The target is HypA from Ktedonobacterales, a hydrogenase maturation factor from a family that helps deliver nickel to those enzymes. The binding site combines the exposed edge of a β-strand near its C-terminus with the face of a neighbouring helix.

Target: MHELSIAQGIADVVEEQARICNAAHVREIRLKIGEANGVVYDSLTFCFEMIASLNPMLAGVQLVIDHVPHRAYCQTCHQDFVILNYIPQCPHCQQWSREIISGTELEVLEMEFASGGEEQ

Starting binder, a 91-residue minibinder: QELRIRVRMENIRERGRRLRIITVIMEDERGNAVTLRLVQNERGRIERFEIYADFNGEYYSRRRRRYSPRNYYSYSYTELYREARRELLSQ

The predicted pose of the binder on its target:
């Protein structure tokens, strides 16, 4: 399942950062996900909640998704445009752009941890 | 004693290289904060390291360090917080 693999990758990143912080648990994860990834957000959330239910560090974590549109820059027209169906063709001049501005992001943008002061 | 820790990550390109900016904001109960800004290359190594501090309403931006540690992947942000606090406040 595509979304399950993404959810596991997110969990891996978060767990590594939690370990570095010596954190007791994770309160919030903010993701930046581009439209061009084709991610079904409800499926991703479900997969992540399933993974989190098996990991005490992630129990109760809030997942927030920042959606990013698929857009490109037309160097001929000097303007941004929305990419339709993965075809970066400028609607004004019909030339293909090679300069993708956004939409391919799949990133953990921010995490918040509870530092329990459980230092040894 | 209690720290609120936020880790922000941003992927950037710099002269064709893919880099990751990791910003770690560690804030205590009184609002004193240390911010670490780390620049990580494609191999996972930290190339640059910046420390910013805001203690008792006094803002300090004291240290920038180009950094090539062999084992930066094993560091603790809490230890870096303590070291940065010590260095910035001991000047």
């Amino acid at each position: 399942m595509h979304e399950l693999s993404i959810a596991q990758g997110i969990a891996d990143v978060v767990e590594e950062q939690a370990r570095i912080c010596n954190a007791a648990h994770v309160r919030e994860i903010r993701l930046k996900i581009g439209e061009a990834n084709g991610v079904v957000y409800d499926s991703l959330t479900f997969c992540f909640e399933m993974i989190a239910s098996l990991n005490p560090m992630l129990a109760g974590v809030q997942l927030v998704i920042d959606h990013v549109p698929h857009r490109a820059y037309c160097q001929t027209c000097h303007q941004d445009f929305v990419i339709l169906n993965y075809i970066p063709q400028c609607p004004h001049c019909q030339q293909w752009s090679r300069e993708i501005i956004s939409g391919t992001e799949l990133e953990v943008l921010e995490m918040e941890f509870a530092s329990g002061g459980e230092e040894q | 004693q209690e720290l609120r820790i936020r880790v922000r990550m941003e992927n950037i390109r710099e002269r064709g290289r893919r880099l990751r900016i990791i910003t770690v904001i560690m804030e205590d109960e009184r609002g004193n904060a240390v911010t670490l800004r780390l620049v990580q290359n494609e191999r996972g190594r930290i190339e640059r390291f910046e420390i910013y501090a805001d203690f008792n309403g006094e803002y300090y931006s004291r240290r920038r360090r180009r950094y090539s540690p062999r084992n930066y992947y094993s560091y603790s942000y809490t230890e870096l917080y303590r070291e940065a606090r010590r260095e910035l406040l001991s000047q």

The binder's first strand pairs with the target's strand from L109 to S115. Binder residues I5, V7 and M9 face target residues V13, Q17, C21, M111 and F113, while R4, R6 and R8 lie over E110 and E112. The binder's helix adds Y77, against target Q17, I20 and C21.

All structures here are predicted, and each effect comes from comparing modelled interfaces, not from measurement. Every mutant is built on and compared with the reference, meaning the best design so far. Mutations are always in the binder.

## Mutant 1: N11F

N11, on the binder's first strand, hydrogen bonds to target E107. Predicted affinity for the N11F variant stays about the same. The phenylalanine finds no steady partner, while binder E2 gains a salt bridge to target R27. The original hydrogen bond is probably dispensable, and the starting design remains the reference.

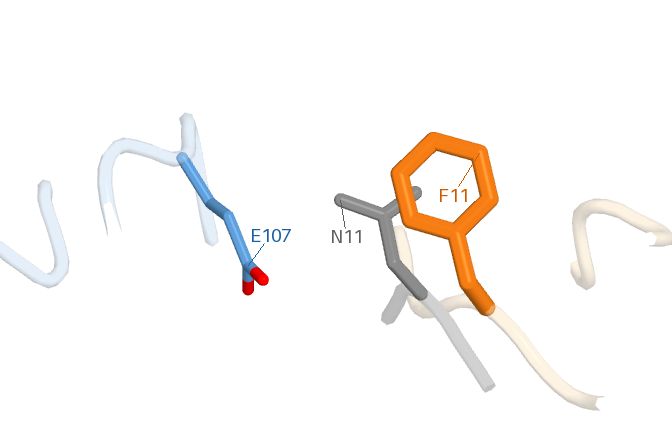
N11F beside target E107, with the old side chain gray, the new one orange and target residues blue. Throughout, dashed lines are the polar contacts of just the one model drawn; some don't hold up in repeat predictions, and the text doesn't count them.

## Mutant 2: V7I

V7 sits mid-strand, packing against target Q17, M111 and F113 and pairing with the backbone of M111. The V7I change seems to hurt predicted binding. Isoleucine keeps all those partners, and binder Y73 even reaches target I20, so the contacts don't explain the loss. There may be too little room for an extra methyl group.

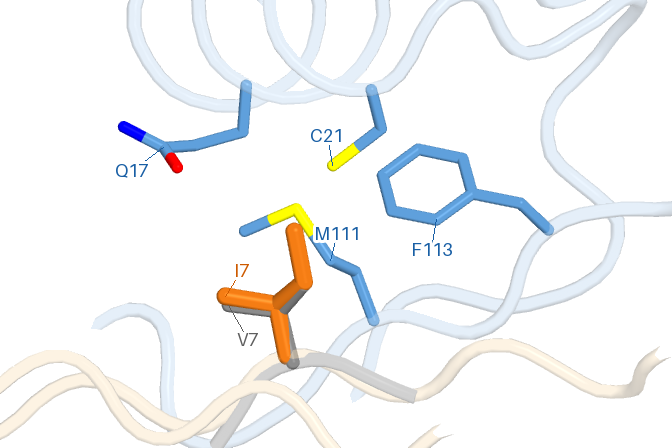
V7I among target Q17, C21, M111 and F113.

## Mutant 3: Y77L

Y77, on the binder's helix, hydrogen bonds to target Q17 and rests against I20 and C21. With Y77L, modelled binding is essentially unaffected. Leucine keeps only I20, binder V7 loses Q17, and the E2 salt bridge to target R27 appears. In this background, a smaller hydrophobic contact seems to suffice. The reference keeps its tyrosine.

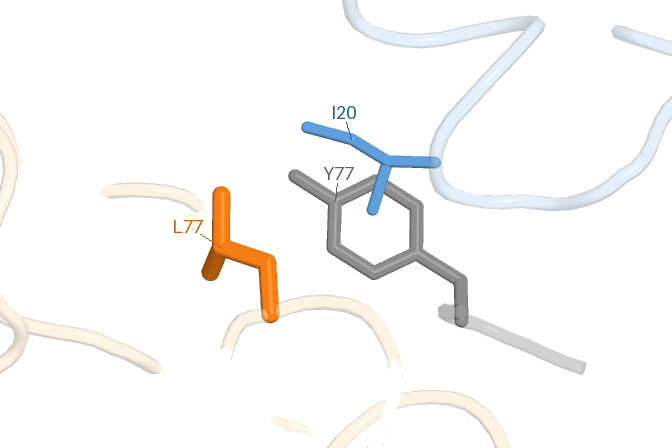
Y77L near target I20, with the old binder laid onto the new pose.

## Mutant 4: V7E

This mutation puts an acid in place of the valine that touches target Q17, M111 and F113. The model suggests that V7E leaves affinity far lower than before. No reliable bound arrangement emerges. The likely cause is the cost of burying a charge against methionine and phenylalanine, with no positive partner to compensate.

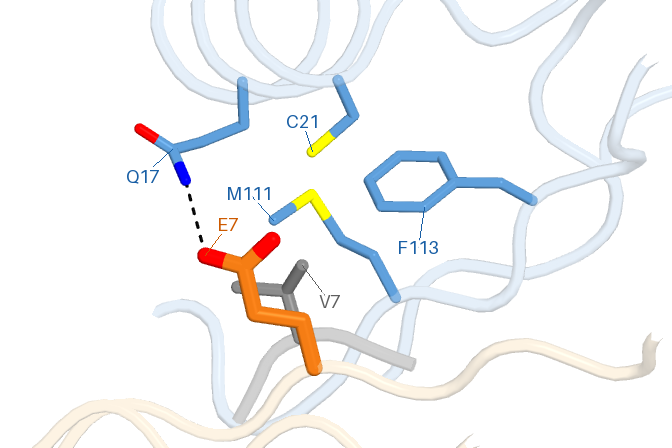
V7E with target Q17, C21, M111 and F113.

## Mutant 5: R6Q/R8H/T78L

On the strand, R6 lies against target E112 and R8 forms a salt bridge with E110. On the helix, T78 only grazes target C21. Predicted affinity for the R6Q/R8H/T78L variant goes down, and the model cannot place the binder with confidence. Losing positive charge opposite the glutamates could be responsible, as could extra bulk at 78, but these effects cannot be separated.

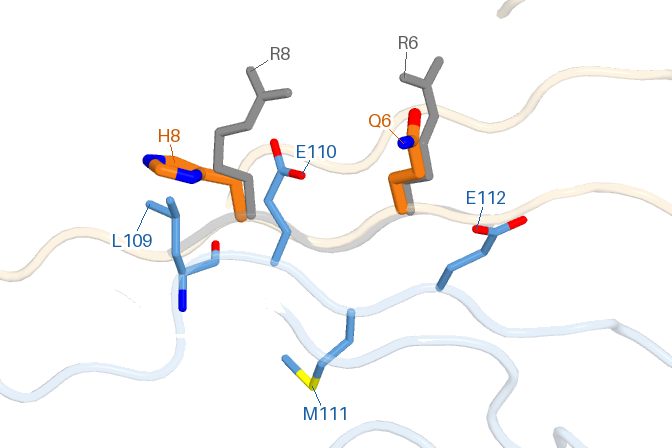
R6Q and R8H opposite target L109, E110, M111 and E112.

## Mutant 6: M9L

M9 reaches from the strand to target V13, Q17 and M111, and its backbone bonds to L109. The M9L change seems to do little to predicted binding. Leucine keeps the backbone bond but packs against target V108 instead, apparently an even trade in this setting. The reference retains M9.

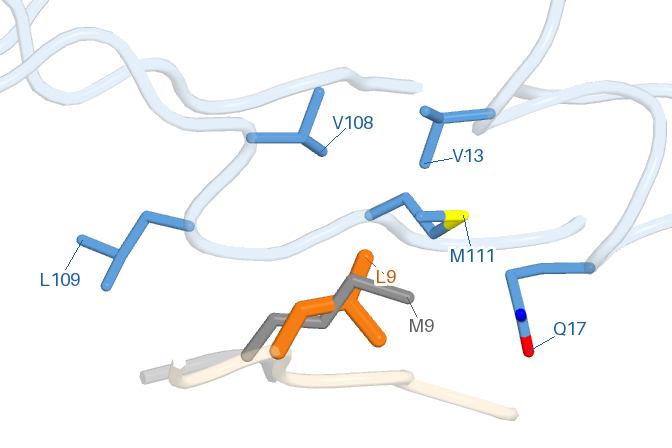
M9L with target V13, Q17, V108, L109 and M111.

## Mutant 7: A33T

A33 is on the binder's third strand and has no lasting contact with the target. As for A33T, computed binding is about unchanged. Threonine makes no steady contact either, as expected away from the interface, and the mutation is not kept.

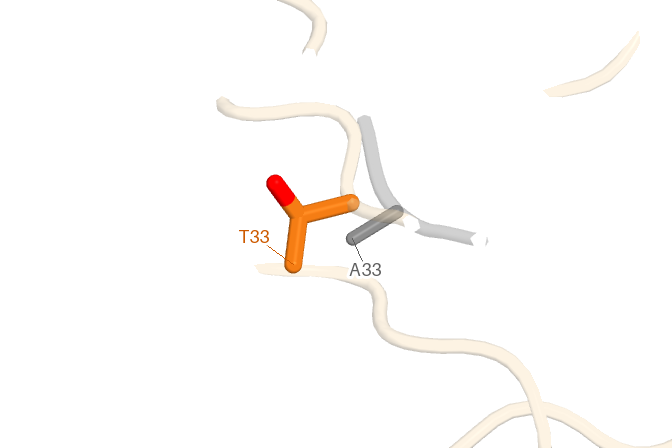
A33T, with no target residue close enough to draw.

## Mutant 8: L3M

L3, near the start of the first strand, makes a backbone hydrogen bond with target S115. The model suggests that L3M leaves affinity roughly where it was. The bond survives, and binder E2 again pairs with target R27. A backbone contact can presumably be made equally well by either residue. The starting design is still the reference.

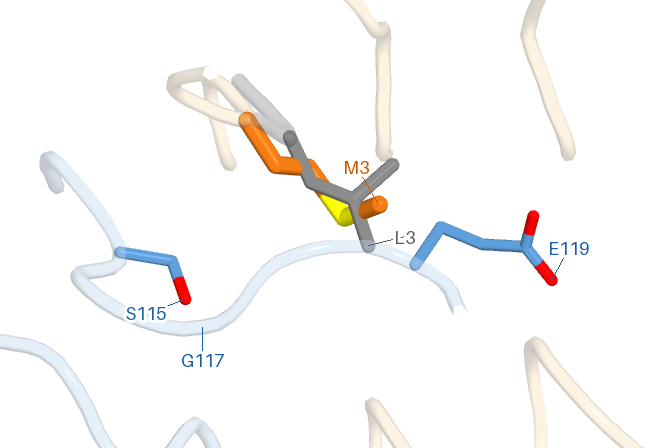
L3M near target S115, G117 and E119.

## Mutant 9: T78A

T78 sits next to Y77 on the helix, making only slight contact with target C21. Predicted affinity for the T78A variant goes up sharply.

The alanine itself just brushes target I20, but its neighbours rearrange. Binder Y81 now packs against target C21 and hydrogen bonds to its backbone, while V7 gives up Q17 and Y77 gives up C21. Removing the branched threonine probably lets the helix settle more favorably against the target, and alanine also suits a helix better. T78A becomes the reference.

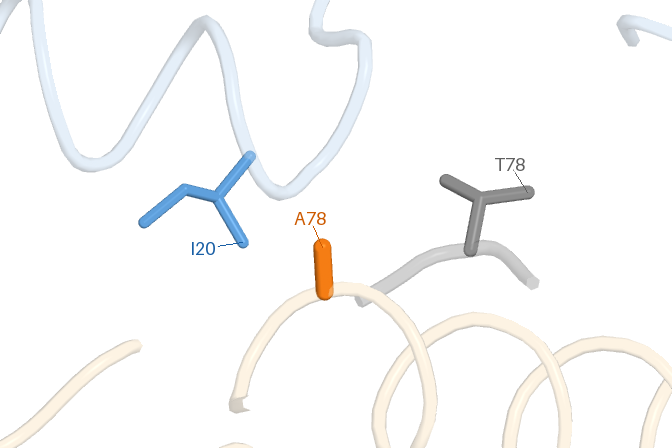
T78A near target I20, with the old binder laid onto the new pose.

## Mutant 10: R4N/I5N/R85H

R4 forms a salt bridge with target E112, and I5 packs on F113 and pairs with its backbone. R85, on the helix, lightly touches target S115, G117 and E118. The R4N/I5N/R85H change seems to hurt predicted binding badly, leaving no trustworthy pose. A polar asparagine against F113 is a plausible culprit, though the loss of either arginine may also contribute.

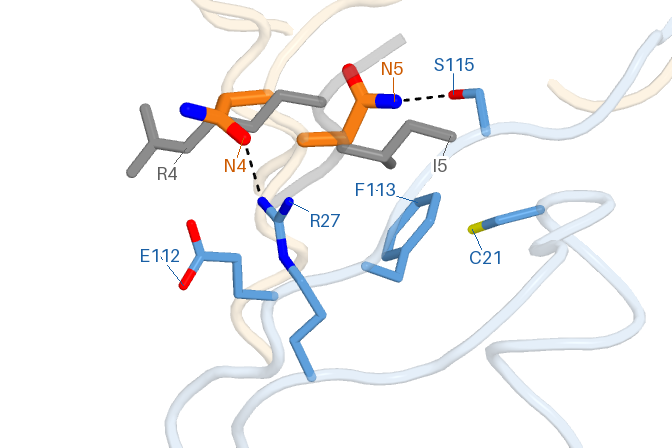
I5N and R4N with target C21, R27, E112, F113 and S115.

## Mutant 11: Y77L

Y77L returns, now alongside A78. Here the tyrosine hydrogen bonds to target Q17 and packs against both Q17 and I20. This time, modelled binding suffers greatly.

Leucine again touches only I20, and binder Y81 moves its hydrogen bond from the backbone of target C21 to Q17. The repositioned helix may depend on Y77 in a way the starting one did not. A mutation that is neutral in one background need not stay neutral in another.

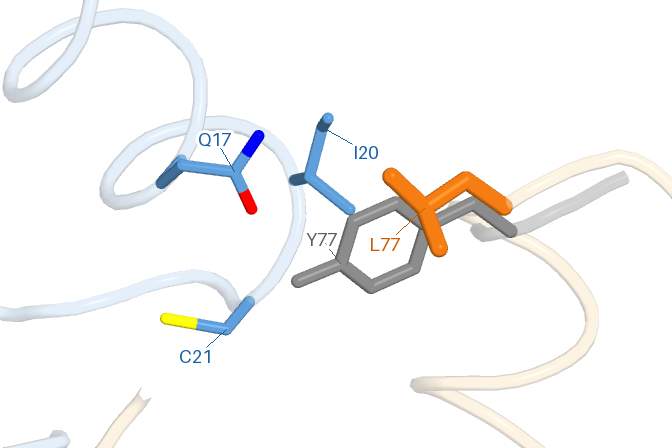
Y77L with target Q17, I20 and C21.

## Mutant 12: E2S/A78P/R86P

E2, in the N-terminal loop, grazes target S115. On the helix, A78 grazes target I20, and R86 has no steady partner. The model suggests that E2S/A78P/R86P leaves affinity much lower than before.

P78 packs on target C21 and binder S76 bonds to N22, but the L3 bond to S115 and the Y81 bond to C21 disappear. Proline cannot donate a backbone hydrogen bond, so helix distortion is a reasonable guess, although no single mutation can be blamed.

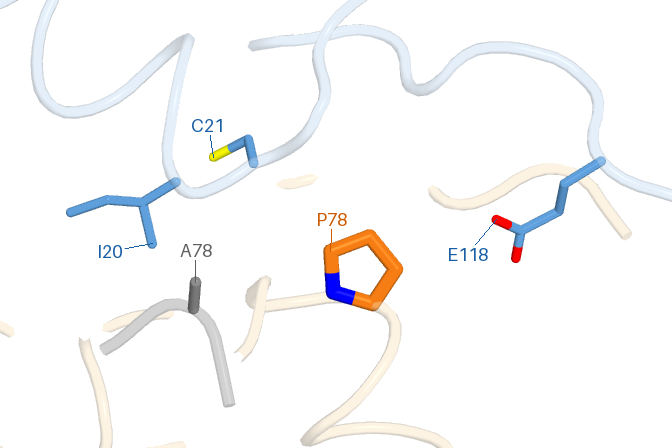
A78P near target I20, C21 and E118, with the old binder laid onto the new pose.

## Mutant 13: Q1N

Q1, the binder's first residue, makes only fleeting contact with target S115, G117 and E118. Predicted affinity for the Q1N variant falls steeply. The shorter asparagine just brushes target E119, and such a small shift in contacts does not account for so large a drop. The reference keeps Q1.

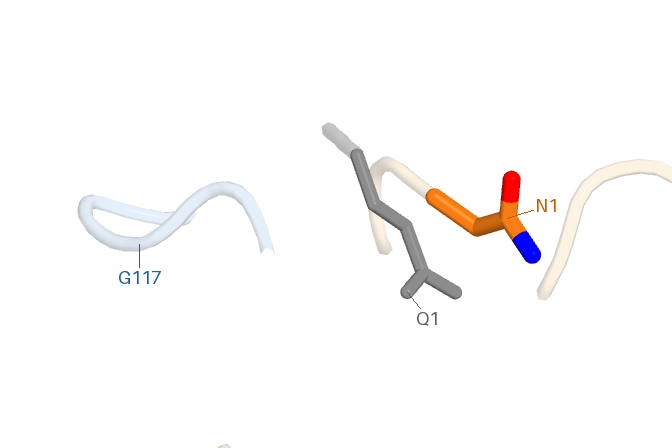
Q1N beside target G117.

## Mutant 14: M9L

In the T78A reference, M9 packs against target V13 and Q17 and bonds to the backbone of L109. Here the M9L change seems to do serious harm to predicted binding.

Leucine keeps the backbone bond but turns to target V108 and M111, and binder Y77 stops packing on Q17. Methionine's longer, unbranched chain may be needed to reach the target helix in this arrangement, though it was replaceable in the starting one.

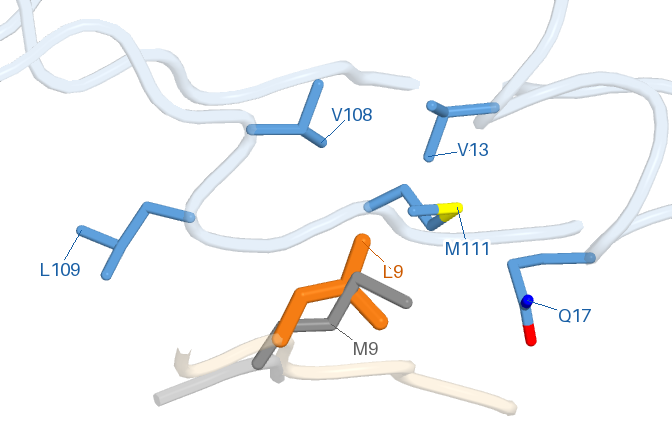
M9L in the T78A background, with target V13, Q17, V108, L109 and M111.

## Mutant 15: E2I/R8K/N11R

E2 and N11 are only in marginal contact with target S115 and E107, respectively, while R8 has a salt bridge to E110. With E2I/R8K/N11R, computed binding suffers heavily.

I2 packs and hydrogen bonds at target S115, and R11 gains a salt bridge to E107. However, K8 touches E110 without a salt bridge, Y77 trades its packing on Q17 for C21, and Y81 lets go of C21. The gains at the strand's ends apparently fail to offset these losses, whichever mutation causes them.

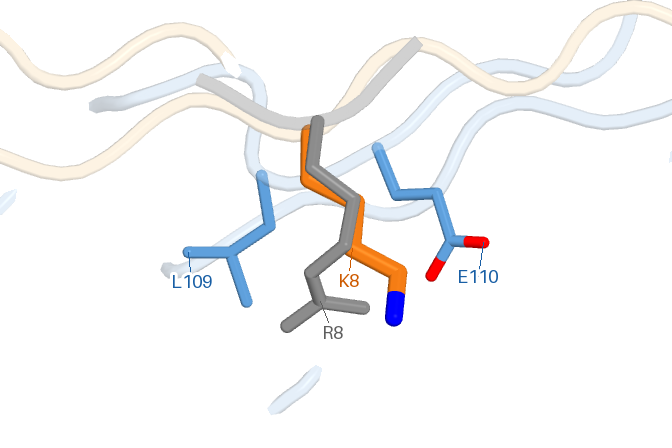
R8K opposite target L109 and E110.

## Mutant 16: M9A

This mutation cuts back the methionine that reaches target V13 and Q17 to a methyl group. The model suggests that M9A leaves affinity far below that of the reference. Alanine hardly touches target L109, the backbone bond is no longer seen, and binder Y77 again loses its packing on Q17. Together with mutant 14, this suggests that side-chain reach matters here once A78 is present.

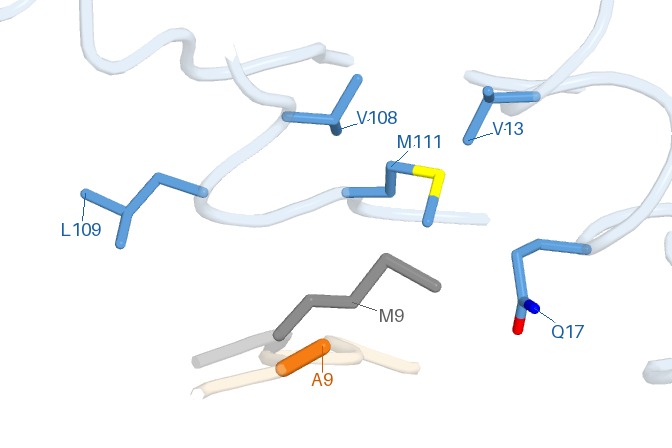
M9A with target V13, Q17, V108, L109 and M111.

## Mutant 17: A33S/I46V/Y81V

Neither A33 on the third strand nor I46 in a loop makes steady target contact. Y81, on the helix, packs against target C21 and bonds to its backbone. Predicted affinity for the A33S/I46V/Y81V variant goes up.

V81 packs against both I20 and C21, and binder R85 takes over the hydrogen bond to the C21 backbone. R8 shifts its packing from target E110 to L109. A compact valine may fit this hydrophobic patch while making room for R85. S33 and V46 stay clear of the target but could act through the fold, so the credit belongs to the set. All three carry forward into the new reference.

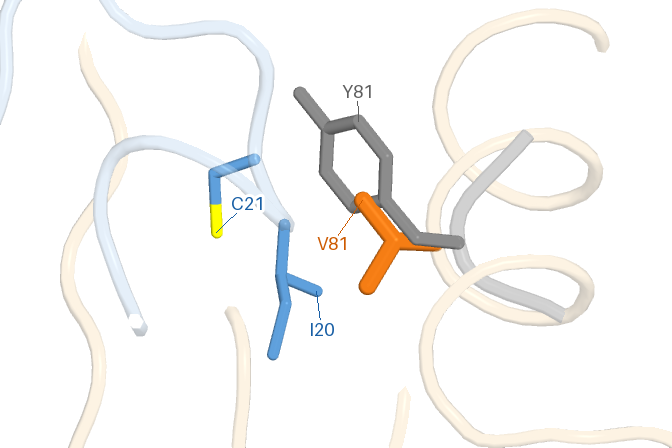
Y81V against target I20 and C21.

## Mutant 18: V7L

In the updated reference, V7 packs against target M111 and F113 and pairs with the M111 backbone. The V7L change seems to cost a great deal of predicted affinity.

Leucine keeps M111 but exchanges F113 for Q17. Binder M9 loses M111, R85 loses its bond to C21, and R4 ends up near the like-charged target R27. As with isoleucine, a larger side chain probably crowds a space that suits valine.

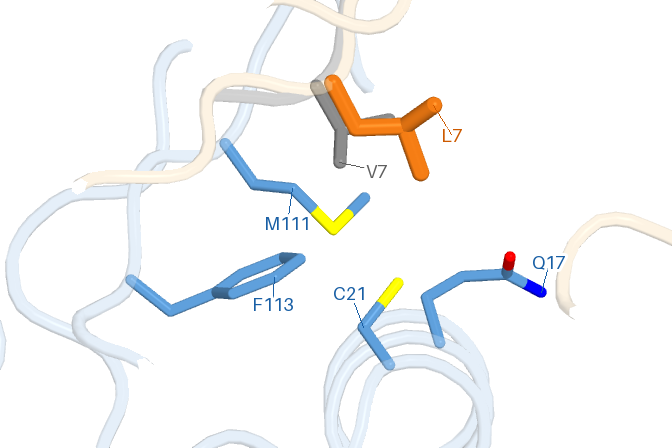
V7L among target Q17, C21, M111 and F113.

## Mutant 19: Q1N/M9L/Y77A

Q1 now makes a backbone hydrogen bond with target G117. M9 packs against target Q17, V108 and M111, and Y77 bonds to Q17 and rests on I20. For Q1N/M9L/Y77A, modelled binding suffers severely.

N1 and L9 keep their backbone bonds, but L9 loses the packing and A77 scarcely reaches Q17. Although A78 gains contact with target I20, V81 loses it, and both I5 and R85 lose their hold on C21. Weaker coverage of the target helix is the likely problem, though the blame cannot be divided among the mutations.

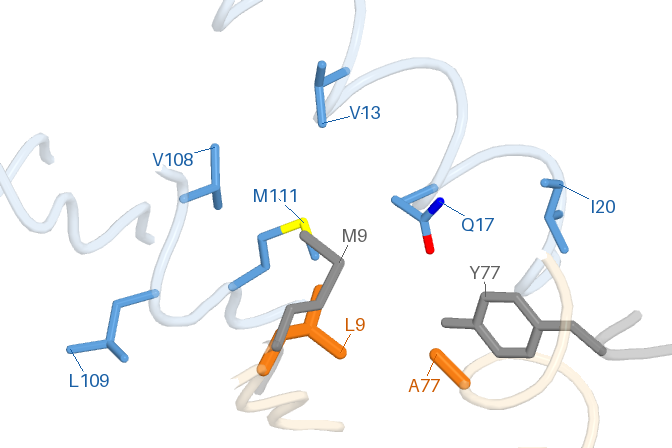
M9L and Y77A with target V13, Q17, I20, V108, L109 and M111.

## The resulting design

The best design overall is mutant 17, which differs from the start by A33S/I46V/T78A/Y81V. Its interface is modelled with confidence, and it is predicted to bind far better than the starting design.

Final binder: QELRIRVRMENIRERGRRLRIITVIMEDERGNSVTLRLVQNERGRVERFEIYADFNGEYYSRRRRRYSPRNYYSYSYAELVREARRELLSQ

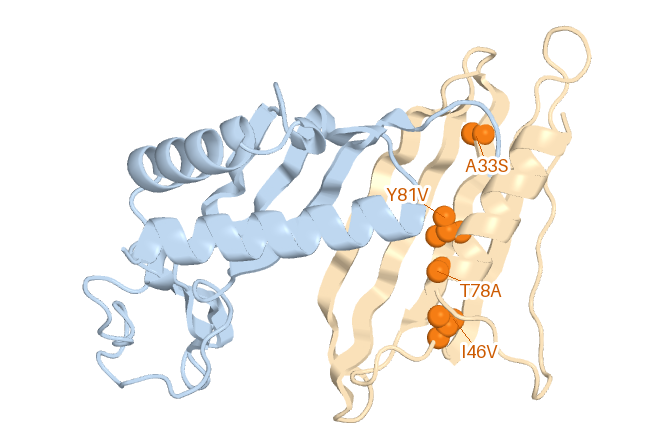
The final complex, with the target pale blue, the binder pale orange and side chains that differ from the start as orange spheres.

## What the target wants

The predictions favor a strand whose backbone pairs with target S115, F113, M111 and L109 through binder positions 3, 5, 7 and 9. They favor hydrophobic side chains of particular sizes along it: isoleucine at 5 against C21 and F113, valine at 7 against M111 and F113, and a long, flexible methionine at 9. Arginines at 4, 6 and 8 complement the acidic side of the target strand, although they were only changed in combinations.

On the binder's helix, the favored arrangement has tyrosine at 77 for target Q17 and I20, and a small alanine at 78, the clearest single gain. The best design also has valine at 81 against I20 and C21, with R85 bonding to the C21 backbone and to S115.

The predictions argue against charge or extra bulk at 7, shorter side chains at 9 and 77 once A78 is in place, and, for unclear reasons, asparagine at 1. Combinations that put a polar residue at 5 or prolines in the helix also fare poorly. Positions 3, 11 and 33 look tolerant in the starting design, but that tolerance needs rechecking whenever the interface shifts.